Editing a minibinder against Methyloversatilis lysozyme

The target was lysozyme from Methyloversatilis, with this sequence: METPFPTRTSDRARRLLKYHEQGPGGGFARKPYKCAAGKWTIGWGHVILPHETFIEIDEAEAGHLLDTDLASCELIVRSLNAGLEQHEFDAVVLFIFNIGIGAFDTSTLKAKLRERNRVAASAQFGRWVYVTNPKTKRKERADGLVIRRTVEQMLFDGRGERAIVAERTRLERLAAKGSL

The starting minibinder was: MARYRFTEREIRAAARLFSRYMRENGGDYEKALLQVVRNGHRTPASRILFRLAVQRGEPYLRRAIRRYARR

The two are predicted to dock like this:
Amino acid sequence: METPFPTRTSDRARRLLKYHEQGPGGGFARKPYKCAAGKWTIGWGHVILPHETFIEIDEAEAGHLLDTDLASCELIVRSLNAGLEQHEFDAVVLFIFNIGIGAFDTSTLKAKLRERNRVAASAQFGRWVYVTNPKTKRKERADGLVIRRTVEQMLFDGRGERAIVAERTRLERLAAKGSL
Amino acid sequence: MARYRFTEREIRAAARLFSRYMRENGGDYEKALLQVVRNGHRTPASRILFRLAVQRGEPYLRRAIRRYARR
Repeated sequence: METPFPTRTSDRARRLLKYHEQGPGGGFARKPYKCAAGKWTIGWGHVILPHETFIEIDEAEAGHLLDTDLASCELIVRSLNAGLEQHEFDAVVLFIFNIGIGAFDTSTLKAKLRERNRVAASAQFGRWVYVTNPKTKRKERADGLVIRRTVEQMLFDGRGERAIVAERTRLERLAAKGSL
Repeated sequence: MARYRFTEREIRAAARLFSRYMRENGGDYEKALLQVVRNGHRTPASRILFRLAVQRGEPYLRRAIRRYARR
């Protein structure tokens, strides 16, 4: 199989990302809302920038915002020149989209990708499941991050979309029961 | 991202801005590129630089510095 140099996130990866970046009513957010982290957000997880003004957007504009946000991540992953297959490229883009470019820049994941060590790189996704409790300053495991990292790791490892969605569903059921 | 047509004036301004990022980072292209992404919304020049990097790639930015920013 030929291994082209990927430049853009695949449609499959975009579907997987959109599921996690839905607005409060499902689907893309048509109007600004404040996310759990306290940031003004619209569309498919677009954090509203200081110079931007939004009242209401449609699906096409939500898609454009997503494309621009993905382009930032895609540029960073392309710059690694790590010889990634499309599914590996996709997984890292989705990871950066959620974790942020700054956190990725200093990550062990980035280091293992540069070393072309796929096994070690894959193992890094599961480490990124903590948030800092603002009151206690302690790191706490977040079910939502466990689920996202699992989806991203499976995608990185070349698992098919159907298998990924099935595992995501299983984990969501466990999380709903307090068993994740 | 939709393709954008760049004017020479825009490319020159973008190249000068990227040259500044390079100097700020001690010649480290990767760190300069991180600034391209982080700053890509702030000014007309930084928005054009971001689009240029996306459309034409990092090797083009290196060549653009040699062509436009060394004058």

Binding was never measured; all structures and effects described here were computed predictions.

The first step was L33K, in the binder's second helix, where leucine lay against the target's L75. The edit was predicted to weaken binding severely. No reliable arrangement of the complex emerged, perhaps because a charged lysine is costly to bury against a hydrophobic side chain. The starting design remained the parent, meaning the best design so far.

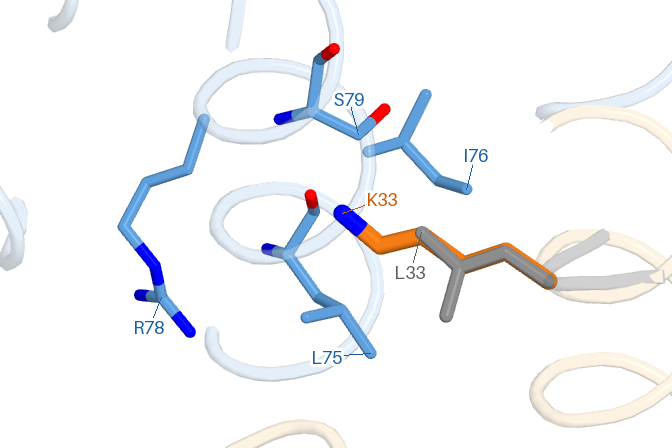
L33K overlaid on the parent's pose, with the old side chain gray, the new one orange, and target residues L75, I76, R78 and S79 blue. The close-ups each come from a single predicted structure, whose polar contacts are dashed; the discussion ignores those that don't recur across predictions.

L33F exchanged the same leucine, next to target L75, for an aromatic residue. This was predicted to impair binding, though less than lysine had. The binder's placement was again uncertain, and leucine stayed. Hydrophobicity alone was apparently insufficient, and a rigid ring may have been the wrong shape.

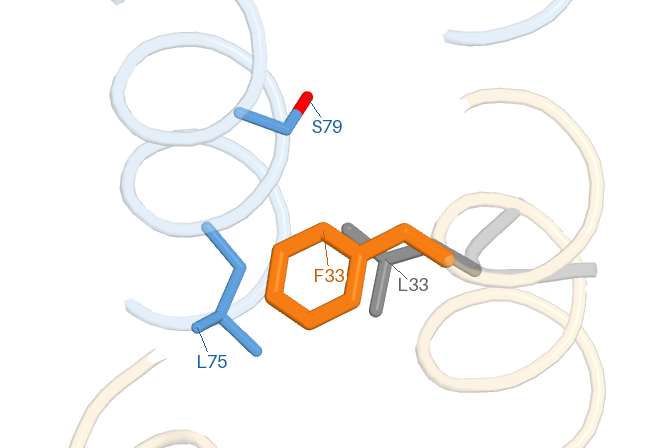
L33F beside target residues L75 and S79.

In the third helix, V54M lengthened a side chain that rested on the target's A71. Predicted binding fell sharply, and the edit was dropped. Without a trustworthy model of the complex, crowding by the longer methionine was only a plausible explanation.

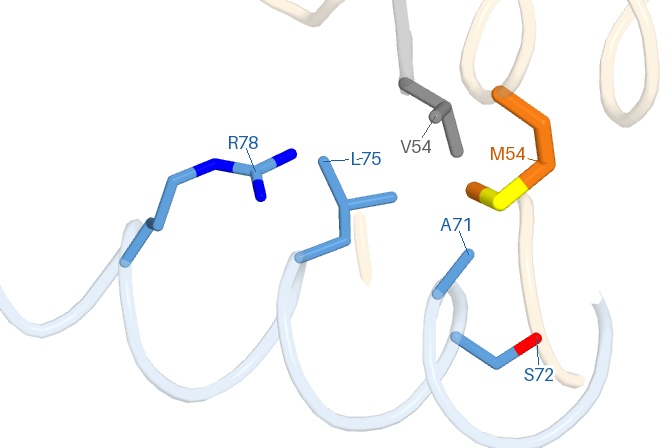
V54M with target residues A71, S72, L75 and R78.

L34A shortened a second-helix leucine that contacted target I101 and D105. It was predicted to impair binding greatly, so the parent stood. The variant had no dependable bound position; probably a methyl group could not replace the packing that leucine had supplied.

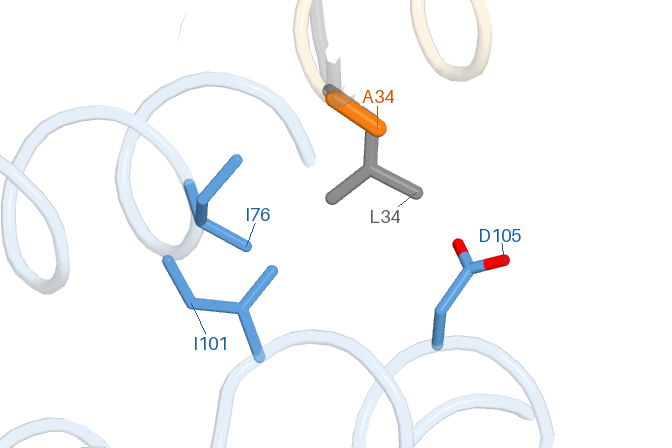
L34A superimposed on the parent's pose, near target I76, I101 and D105.

Next came F50W, enlarging a third-helix ring that sat on target A71 and S72. This edit was predicted to strengthen binding, and the variant became the parent. Tryptophan covered target T68 and A71 and formed a hydrogen bond with S72, while the binder's M1 lost its contact with T68. The indole likely suited this partly polar patch by combining a broad surface with a hydrogen bond donor.

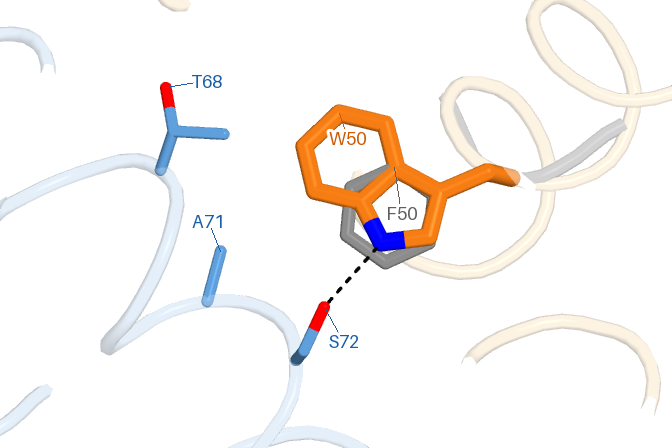
F50W alongside target residues T68, A71 and S72.

L34M replaced the leucine on target I101 and D105 with an unbranched side chain of similar size. Predicted binding was essentially unchanged, and the parent kept leucine. Methionine reached the same target residues, suggesting that hydrophobic bulk mattered more here than exact shape.

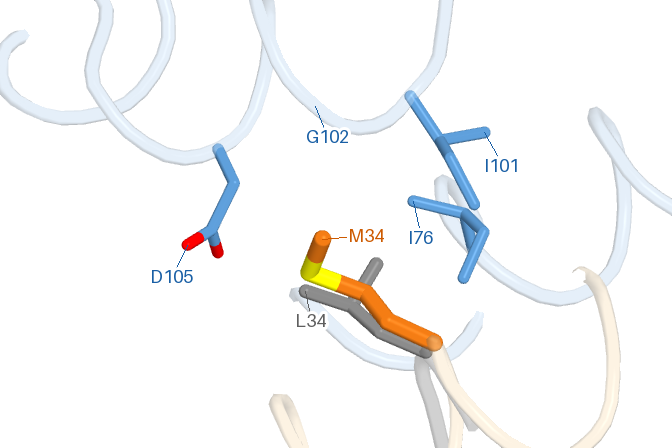
L34M among target residues I76, I101, G102 and D105.

E58F, in the fourth helix, swapped out a glutamate that only grazed target R78 and S79. The edit was predicted to leave binding about the same and was not retained. Phenylalanine found no consistent partner, although binder M1 regained target T68. Position 58 was probably too peripheral for this swap to matter.

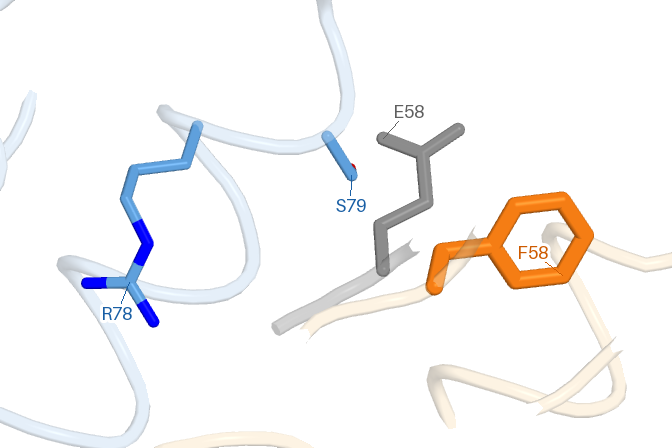
E58F with the target's R78 and S79.

L34A was then tried on the W50 parent, where leucine still met target I101 and D105. It was again predicted to weaken binding substantially and was discarded. Alanine only brushed target I76 and I101. Together with the tolerance for methionine, this implied that the position needed enough length to reach the hydrophobic surface.

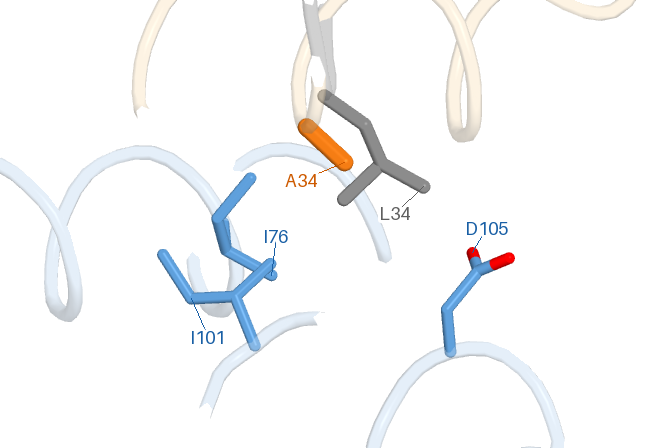
L34A near target residues I76, I101 and D105.

A53K put lysine in place of a third-helix alanine that nestled against target L75. A large loss of binding was predicted, and alanine stayed. The binder could not be placed with confidence, possibly because a long, charged side chain did not fit this close nonpolar contact.

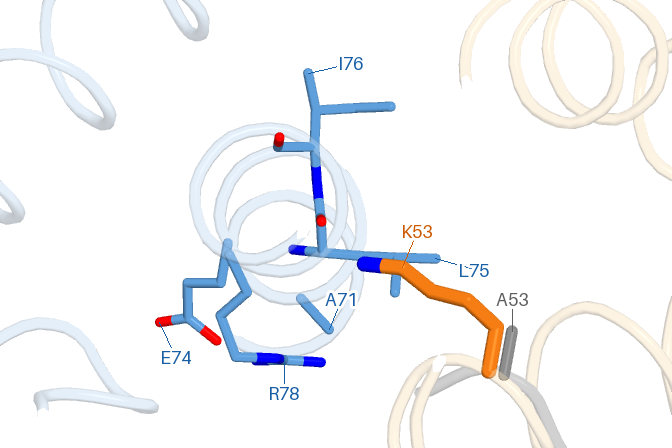
A53K overlaid on the parent's pose, with target A71, E74, L75, I76 and R78.

W50Y changed the ring that covered target T68 and A71 and hydrogen bonded to S72. Tyrosine was predicted to impair binding heavily, so tryptophan remained. The new residue made hydrogen bonds to target S72 and to the backbone of T68 and S72, but the packing was gone. Those polar contacts apparently could not make up for the indole's surface.

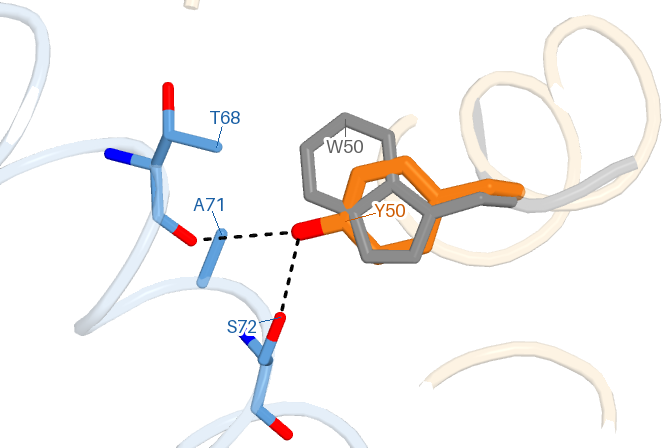
W50Y beside the target's T68, A71 and S72.

E30D shortened a second-helix glutamate that formed salt bridges with target K110 and R114. The edit was predicted to improve binding and joined F50W in the parent. Aspartate kept both bridges, despite lying near the target's negatively charged D105, and binder V54 gained a backbone hydrogen bond to target R78. The shorter acid may have let the helices settle more favorably.

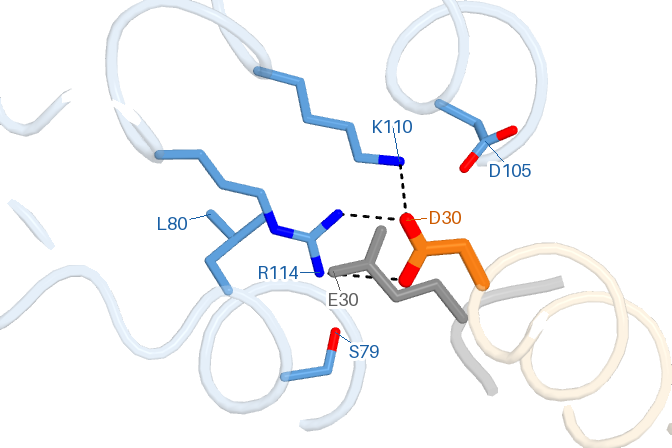
E30D with target residues S79, L80, D105, K110 and R114.

V37H, also in the second helix, replaced a valine seated against target S72 and I101. This step was predicted to weaken binding drastically and was rejected. The binder adopted a different pose, with histidine contacting and hydrogen bonding to target T68 and making a backbone hydrogen bond to target H51. The larger, polar ring probably could not occupy valine's place, so the new bonds may simply have reflected displacement.

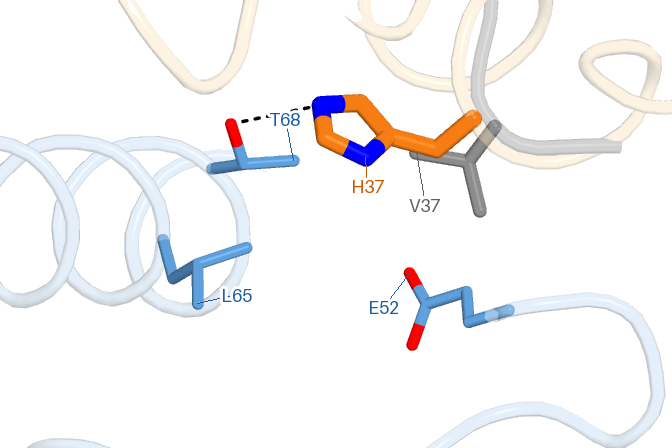
V37H with the old binder overlaid on the new pose, showing target E52, L65 and T68.

Y29R exchanged a second-helix tyrosine that made only glancing contact with target S79. Arginine was predicted to strengthen binding and was carried forward. It had no persistent target contact, although binder M1 returned to target T68. The contacts did not clearly explain the gain.

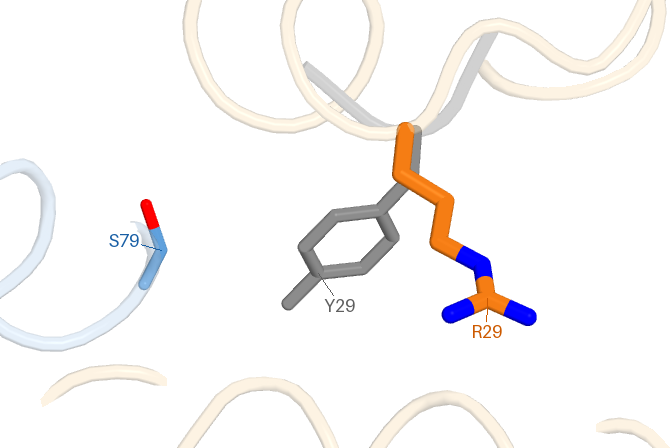
Y29R and the target's S79.

V54A trimmed the valine that touched target A71 and had a backbone hydrogen bond to target R78. The edit was predicted to impair binding, and valine was kept. The hydrogen bond survived, but the A71 contact disappeared. Binder M1 and A53 also lost target T68 and L75, respectively, while binder V37 picked up L75. Since methionine had also fared poorly, an intermediate size seemed to suit this position.

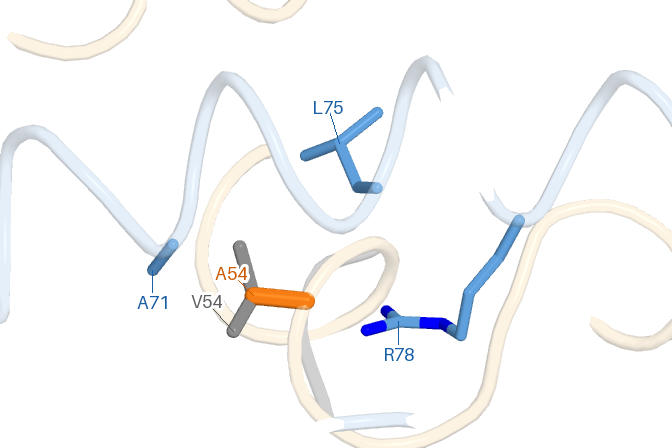
V54A near target residues A71, L75 and R78.

A53G removed the methyl group that lay against target L75. Binding was predicted to weaken greatly, leaving the parent in place. Glycine merely skimmed target L75 and R78, and binder M1 lost target T68. Lost packing and glycine's tendency to destabilize helices could both have contributed. With the lysine result, this pointed to a space suited to a small side chain.

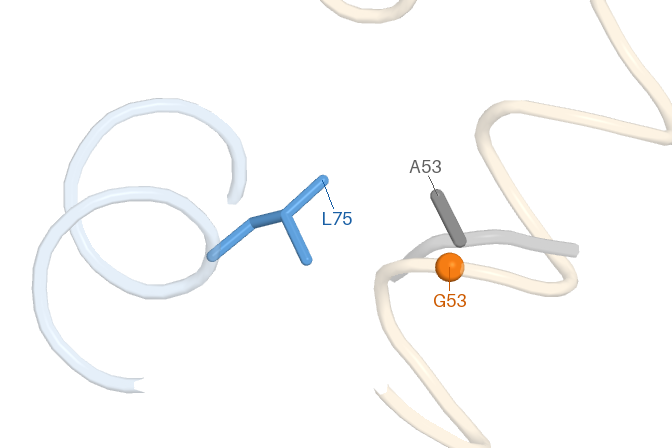
A53G beside the target's L75.

The best design combined Y29R, E30D and F50W, and had a confidently modelled interface and much stronger predicted binding than the start. Its sequence was: MARYRFTEREIRAAARLFSRYMRENGGDRDKALLQVVRNGHRTPASRILWRLAVQRGEPYLRRAIRRYARR

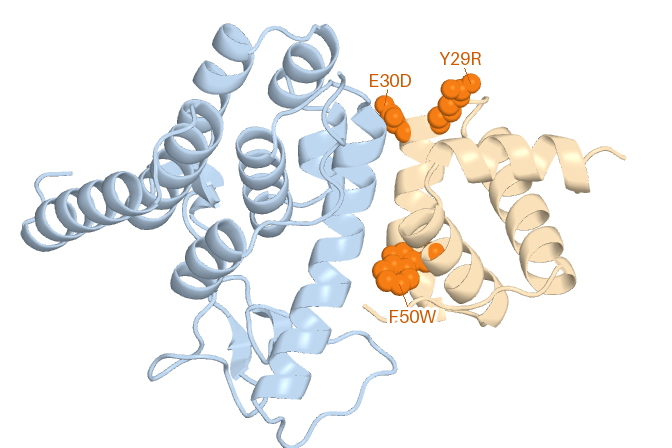
The final complex, with the target pale blue, the binder pale orange, and the side chains changed by Y29R, E30D and F50W as orange spheres.

Overall, the predictions favored closely sized hydrophobic side chains against the target's helical surface. On the binder's third helix, that meant tryptophan at 50 for target T68, A71 and S72, alanine at 53 for L75, and valine at 54 for A71. On the second helix, it meant leucine or methionine at 34 for target I101 and D105, and valine at 37 for S72, I76 and I101. Leucine was also preferred at binder position 33, although it was not among the final contacts.

Among polar positions, the predictions favored aspartate over glutamate at 30, facing target K110 and R114, and arginine at 29 for unclear reasons. Binder K31 formed a salt bridge with target D105, and binder H41 rested on target L49 and H51, but neither was edited. The changes to avoid, by these predictions, were lysine at 33 or 53, bulkier residues at 33, 37 or 54, trimming at 34, 53 or 54, and trading the packing of W50 for tyrosine's hydrogen bonds.